The target is the DnrO protein from Rhodocyclales.

Target sequence: MRPNLVAMSAVAAFAFTTMAASAMPAGSSELPANNGSAATEAARGWKTDQRVRSGIDAIRGAIDAVRSTPPDAAQLESLGHRIESRVSLLLALCTDRTAAERHLRMLLAEMADGTDLMRHAAKVEARRMGLLKVVQALNLYGVLFQHPGWRALDETIDLPAP

Starting binder sequence: MLTEEEKKKRVKSLARALIRSNKIRQKYLKGEVDGSSEELAEVLKELGMDPSEAEENVLELFYAISAKVRELVKETFES

The two are predicted to dock like this:
Amino acid sequence: MRPNLVAMSAVAAFAFTTMAASAMPAGSSELPANNGSAATEAARGWKTDQRVRSGIDAIRGAIDAVRSTPPDAAQLESLGHRIESRVSLLLALCTDRTAAERHLRMLLAEMADGTDLMRHAAKVEARRMGLLKVVQALNLYGVLFQHPGWRALDETIDLPAP
Amino acid sequence: MLTEEEKKKRVKSLARALIRSNKIRQKYLKGEVDGSSEELAEVLKELGMDPSEAEENVLELFYAISAKVRELVKETFES
């Protein structure tokens, strides 16, 4: 009765997440945590490649271009395709075995997981959950990486109206 | 078989759990909390996850929560 569970177990066993990436401290952990805000701003996160920053900015731009609040199912499907394409390009840039690139690949995988819901879920509420996963991965990117001008995205995408 | 209203309530609850999980993850990445947070244990309990199965690595735990939420959302609407 468990043949399908084997496939699900394989999905849950991300080899990337079990690598020694945990030996690298969380985002700003290379940096002293006890300083004032000015020092924290200056010392935060891993440096980024311009091509990575451009790819992330393209994903943000695609999200910002959606005018509906909340987005409808067709908008979420189209947005999911655009984000998925950018995620694939970004993954192709991650060729090193550095801790920074391991974490970036993990965040990109979370975004891909979100785009799968955005593109394929039957109900718009589930598609909006996919977008929430992408937005949260972007905000985690902003904690872990230096990205000039970064501002956190709004995570209050409410699936049901109040 | 859930009604459409019950499915929407479940998805809203799952979204709130995911939001809470990621706020805890951000605090963890900033060094403001550790992996023994009671708030994190509550999120795991809400999702039907056993903390002992996912405590090997705190970052791995957060990814497992995100994956679990996705599974439960799909189950809610595909069942």

Every structure and outcome here was computed rather than measured, so effects on binding are a model's presumably reasonable guesses.

## Design 1: Lys12→Asp

Lys12→Asp, in the binder's first helix, was far inferior to the starting design by the score. The lysine had rested against the target's loop residue Pro160, and with aspartate the binder could no longer be placed reliably. Aspartate is short and a poor helix former, and either trait may have mattered.

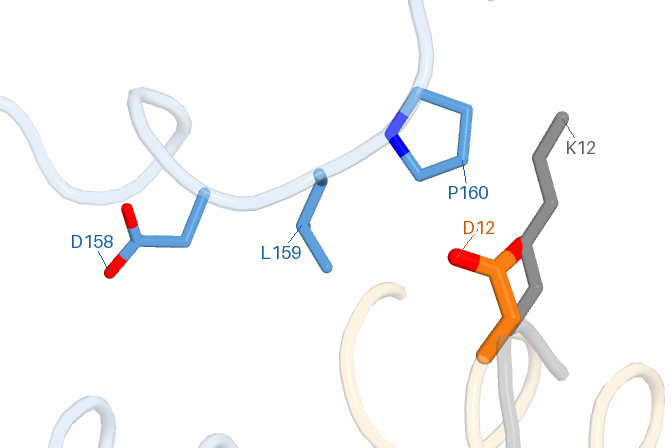
Lys12→Asp near target Asp158, Leu159 and Pro160, with the old side chain in gray, the new one in orange and target residues in blue. These views use one predicted model apiece and draw its polar contacts as dashes; some don't hold up in repeat predictions, and the text doesn't count them.

## Design 2: Tyr28→His + Phe77→Ser

By the score, Tyr28→His + Phe77→Ser was greatly inferior. Tyr28 had made no lasting contact, whereas Phe77, on the binder's fourth helix, had covered target Lys123 and Ala126. No dependable pose emerged. Losing that ring is the obvious suspect, though the swaps were not separated.

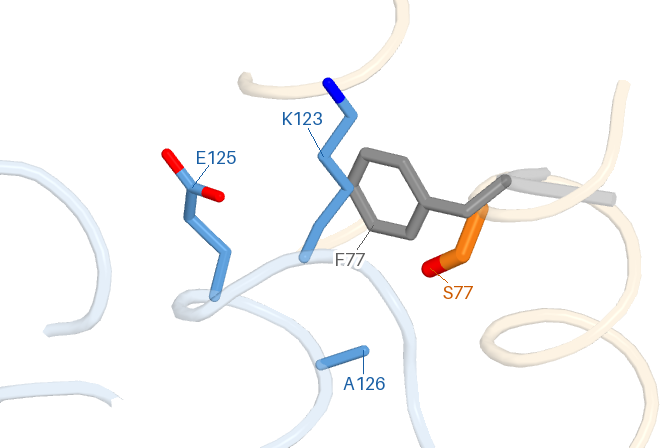
Phe77→Ser, laid onto the earlier pose, beside target Lys123, Glu125 and Ala126.

## Design 3: Lys74→Arg

Lys74→Arg proved inferior by the score. The lysine, on the fourth helix, had lain against target Leu117; the arginine instead formed a salt bridge with target Asp116, and the binder shifted. An exposed ion pair may have been poor compensation for the nonpolar contact.

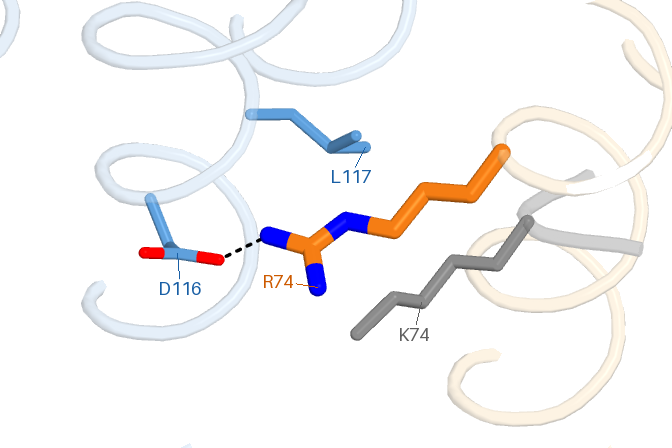
Lys74→Arg with target Asp116 and Leu117.

## Design 4: Lys12→Gln + Lys30→Tyr

Lys12→Gln + Lys30→Tyr gave a far inferior design by the score. In the binder's first helix, Lys12 had met target Pro160 and Lys30 had only grazed target Val143. The variant's position was too uncertain to show which swap was responsible, and the starting sequence remained the working design.

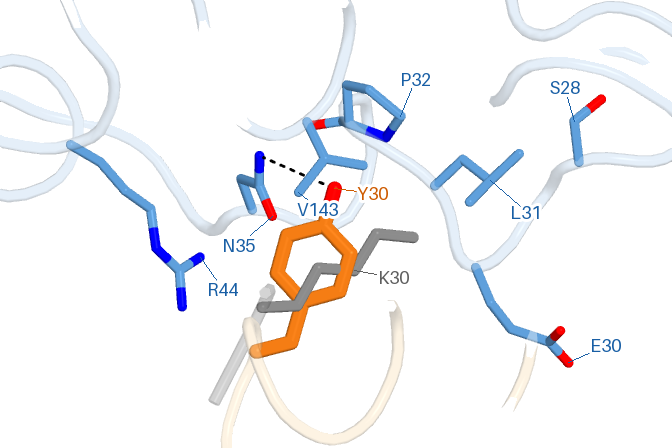
Lys30→Tyr among target residues including Leu31, Arg44 and Val143.

## Design 5: Leu18→Phe + Ala64→Glu

Leu18→Phe + Ala64→Glu was superior by the score and became the working design. Leu18, in the first helix, had touched target Leu132 and Gln136; phenylalanine kept these and also reached Met129 and Lys133. The pose moved, bringing binder Tyr63 against target Met19. Position 64 made no steady contact before or after, so fuller packing by the ring is the likelier explanation, though it was not tested alone.

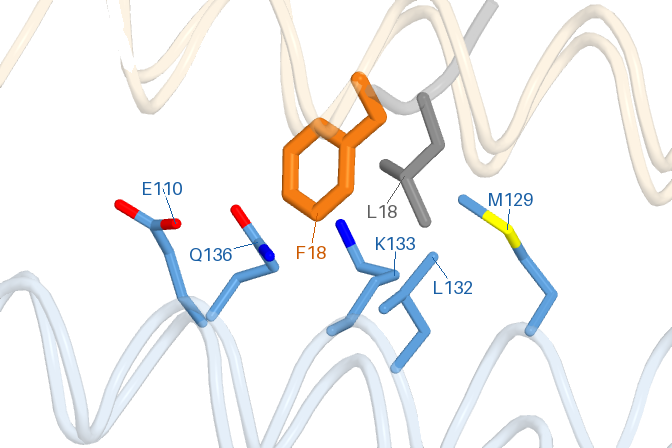
Leu18→Phe with target Met129, Leu132, Lys133 and Gln136.

## Design 6: Arg70→Tyr + Val73→Leu

The score put Arg70→Tyr + Val73→Leu, both in the fourth helix, inferior to the working design. Arg70 had formed salt bridges with target Asp113 and Asp116 while lying along Leu117. Tyrosine still packed there, reached Lys133 and hydrogen-bonded to Asp116, but could not pair charges. Leucine at 73 kept target Met129 and traded Ala126 for Leu117.

As the binder shifted, it gained contacts near target His103 and Met106, but its Lys8 lost a salt bridge to target Glu125. The lost ion pairs plausibly outweighed the new packing.

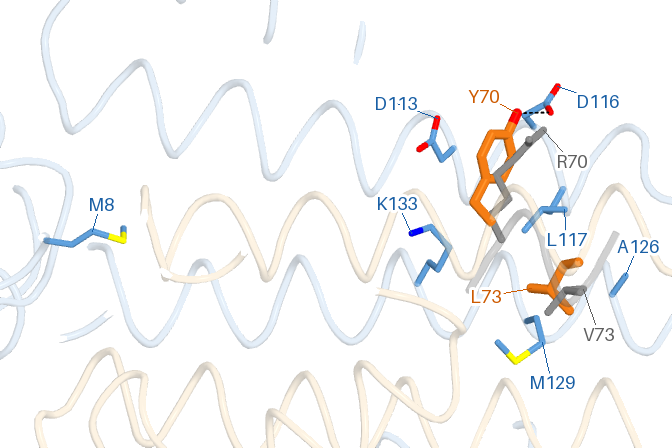
Arg70→Tyr + Val73→Leu with target Asp113, Asp116, Leu117, Ala126, Met129 and Lys133.

## Design 7: Lys8→Ser + Leu59→Ala

Lys8→Ser + Leu59→Ala came out far inferior by the score. Lys8, early in the first helix, had packed and paired with target Glu125, while Leu59, in the fourth, had just brushed target His103. With both shortened, no convincing pose was found. The missing salt bridge is a plausible cause, but the leucine may also have mattered.

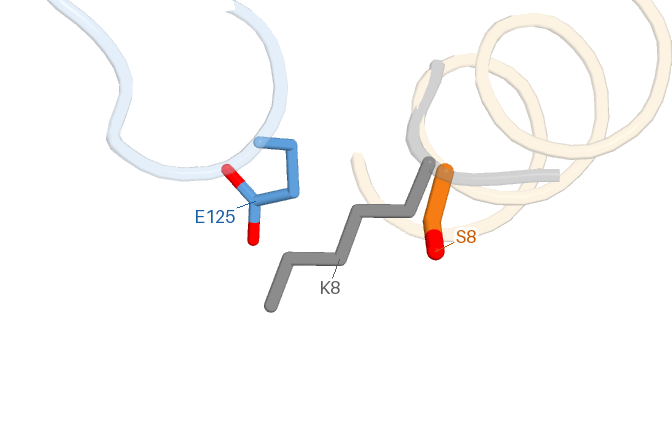
Lys8→Ser, laid onto the earlier pose, opposite target Glu125.

## Design 8: Tyr28→Leu

Tyr28→Leu made a superior design by the score and was carried forward. Neither residue at this first-helix position held a steady target contact, so the effect was presumably indirect. In the adjusted pose, binder Ile19 reached target Glu155, and binder Leu59 settled against target His103 and Leu140. Meanwhile, the binder's Phe18 left target Met129, its Leu29 left Leu144, and its Arg25 lost a salt bridge to Glu110.

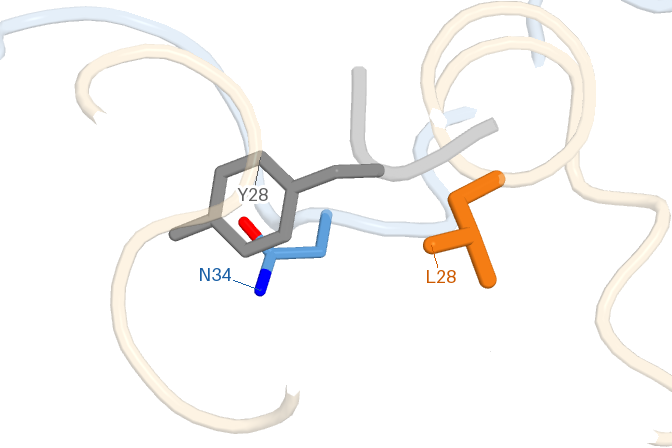
Tyr28→Leu with target Asn34.

## Design 9: Lys8→Glu

With Lys8→Glu, the design was far inferior by the score. The glutamate still lay against target Glu125, but the salt bridge had become a close approach of like charges. The binder shifted, its Val11 gaining target Met129 and its Tyr63 losing target Glu110. Together with the serine variant, this suggests that position 8 needs a positive charge.

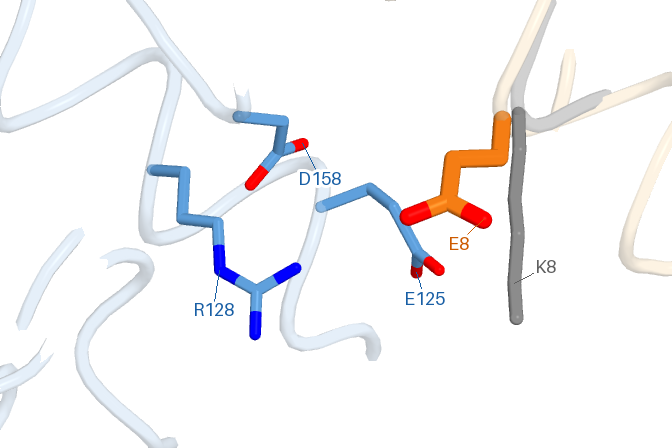
Lys8→Glu near target Glu125, Arg128 and Asp158, with the old binder laid onto the new pose.

## Design 10: Glu60→Asn + Phe77→Gln

Glu60→Asn + Phe77→Gln, in the fourth helix, was inferior by a wide margin in the score. Glu60 had only skimmed target His103 and Met106, and asparagine made no steady contact. Phe77 had spread across target Lys123, Glu125 and Ala126, of which glutamine kept only Ala126. The shifted binder also lost contact with target Glu155 and Val143. Again, replacing the ring with a polar residue looked costly, although a second swap clouded the attribution.

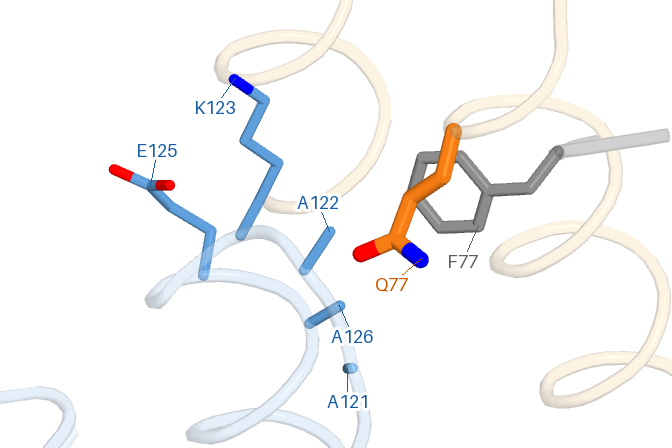
Phe77→Gln with target Lys123, Glu125 and Ala126.

## Design 11: Phe62→Tyr

Phe62→Tyr was inferior by the score. This fourth-helix ring had nestled among target Glu110, Gln136, Ala137 and Leu140. Tyrosine kept Glu110 and Leu140 and hydrogen-bonded to the backbone of Ala137, but the pose moved and the packing against Gln136 and Ala137 went. The site seems to fit phenylalanine closely, with little room for a hydroxyl.

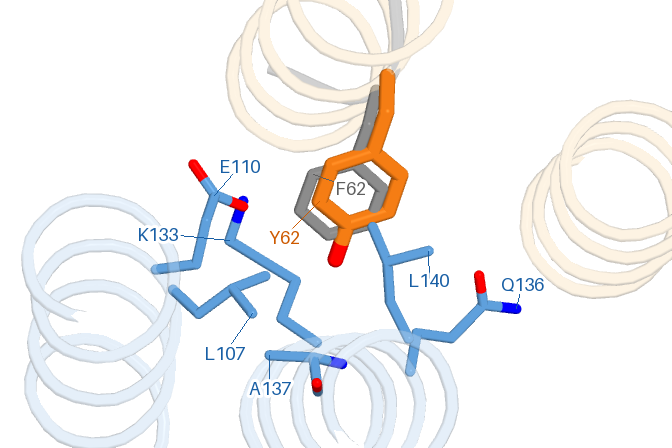
Phe62→Tyr among target Glu110, Gln136, Ala137 and Leu140, with the old binder laid onto the new pose.

## Design 12: Glu53→Lys

Glu53→Lys, in the binder's third helix, was superior by the score and joined the working design. Neither side chain engaged the target steadily. The pose shifted and binder Lys12 came off target Pro160, so the contacts do not explain the gain.

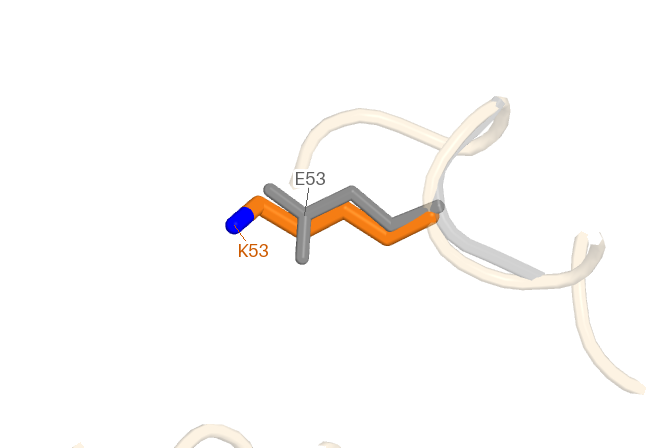
Glu53→Lys, with the old binder laid onto the new pose and no target residue near enough to draw.

## Design 13: Leu59→Phe + Phe62→Leu

Leu59→Phe + Phe62→Leu left the design far inferior by the score. Leu59 had sat against target His103, Leu140 and Leu144, and Phe62, a helical turn away, against Glu110, Gln136, Ala137 and Leu140. Exchanging them preserved the composition, yet the binder had no credible placement. Shape probably matters here as well as hydrophobicity, though either swap could have been responsible.

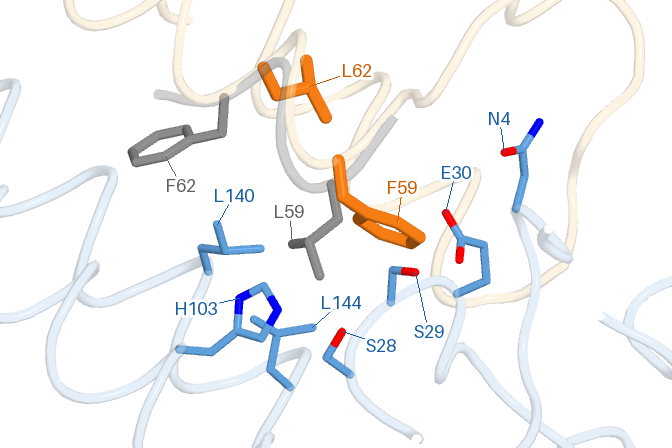
Leu59→Phe + Phe62→Leu, laid onto the earlier pose, near target His103, Leu140 and Leu144.

## Design 14: Arg25→Met + Tyr63→Trp

By the score, Arg25→Met + Tyr63→Trp was superior, and both swaps were kept. Arg25, in the first helix, had by now only a glancing contact with target Leu140, and methionine made no steady one. At 63, in the fourth helix, tryptophan retained tyrosine's packing on target Met106 and Leu107 and added a hydrogen bond to the Met106 backbone, presumably through its indole NH.

The pose adjusted, bringing binder Lys12, Asn22 and Leu29 against target Pro160, Leu140 and Leu144 respectively. Binder Leu59 left target Leu140, Phe62 left Ala137, and Glu60 lost a salt bridge to Arg102. The tryptophan is an appealing explanation, but its share was not isolated.

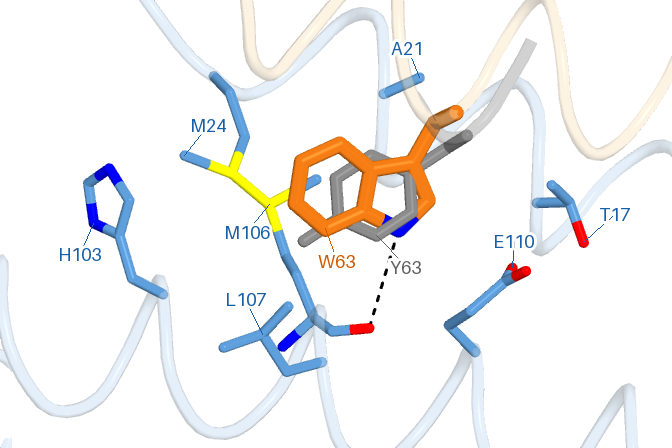
Tyr63→Trp with target His103, Met106, Leu107 and Glu110.

## Design 15: Phe77→Tyr

Phe77→Tyr was about level with the working design by the score and was not adopted. Tyrosine stayed on target Lys123 but gave up phenylalanine's contact with Glu125. Set beside the serine and glutamine variants, this suggests that an aromatic ring matters here and a hydroxyl is tolerated.

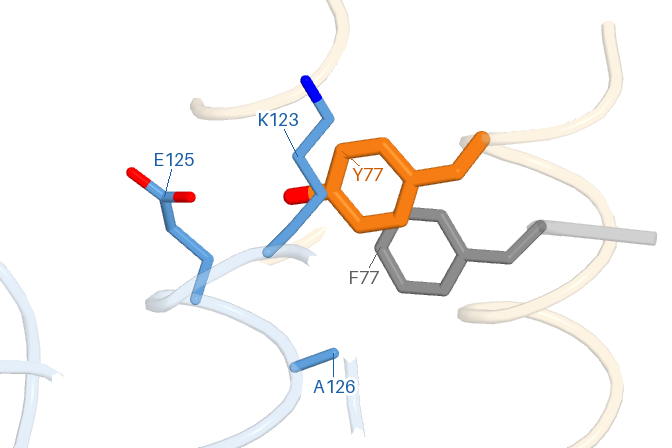
Phe77→Tyr beside target Lys123, Glu125 and Ala126.

## Design 16: Glu60→Lys

Glu60→Lys left the score essentially unchanged, and the glutamate stayed. Neither residue had a persistent target contact in this pose. That tolerance of a charge reversal points to position 77 as the likelier culprit in design 10.

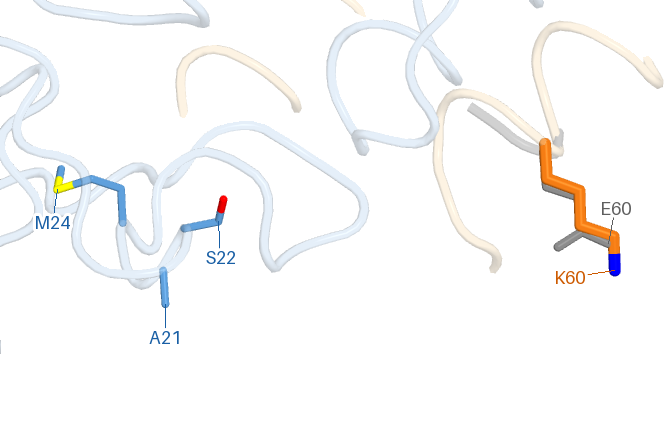
Glu60→Lys near target Ala21, Ser22 and Met24.

## Design 17: Lys12→Glu

Lys12→Glu was roughly equal to the working design by the score and was not retained. Glutamate lay against target Pro160 as lysine had, and binder Arg16 picked up target Leu159. Positive charge was therefore dispensable here, at least in this background. The earlier loss with aspartate may have reflected its shorter chain or a less tolerant starting design.

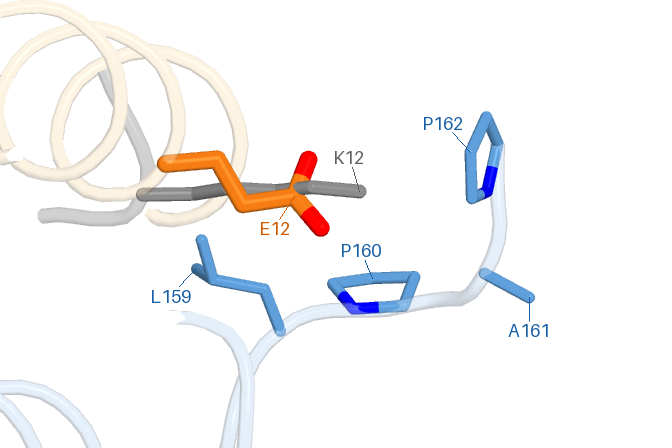
Lys12→Glu along target Leu159, Pro160, Ala161 and Pro162.

## What the predictions favor

The best overall was design 14, carrying Leu18→Phe + Arg25→Met + Tyr28→Leu + Glu53→Lys + Tyr63→Trp + Ala64→Glu. It was far superior to the start by the score, and its interface was predicted with confidence.

Final binder sequence: MLTEEEKKKRVKSLARAFIRSNKIMQKLLKGEVDGSSEELAEVLKELGMDPSKAEENVLELFWEISAKVRELVKETFES

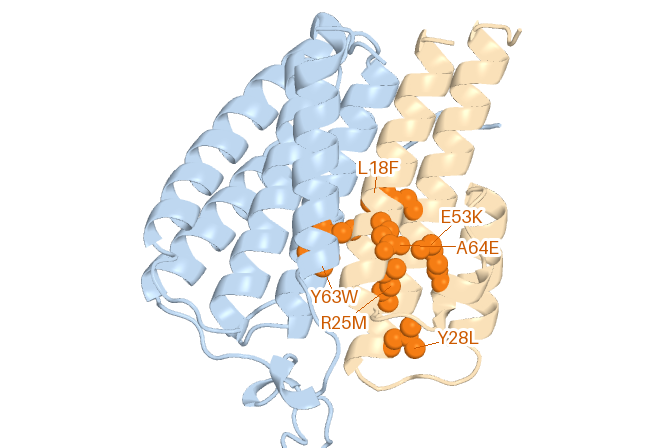
The final complex, with the target in pale blue, the binder in pale orange and the side chains that differ from the start as orange spheres.

The predictions favored a binder whose first and fourth helices laid well-fitted nonpolar side chains against the target's helices. The preferred set was phenylalanine at 18 against target Leu132, Lys133 and Gln136; leucine at 59 against His103 and Leu144; phenylalanine at 62 against Glu110, Gln136 and Leu140; tryptophan at 63 on Met106 and Leu107; and phenylalanine or tyrosine at 77 on Lys123. Several of these preferences rest on paired swaps.

Charge appeared most useful opposite the target's acidic residues, with lysine at binder position 8 for Glu125 and arginine at 70 for Asp113 and Asp116. Position 12 accepted lysine or glutamate against target Pro160, and position 60 took either charge. Leucine at 28 and lysine at 53 helped without steady target contact, so positions outside the interface also deserve attention.

The predictions argued against an acid at 8, aspartate at 12 in the starting background, nonaromatic polar residues at 77, and exchanging the residues at 59 and 62. They also disfavored giving up packing or existing ion pairs for a new polar bond, as with tyrosine at 62 or 70 and arginine at 74.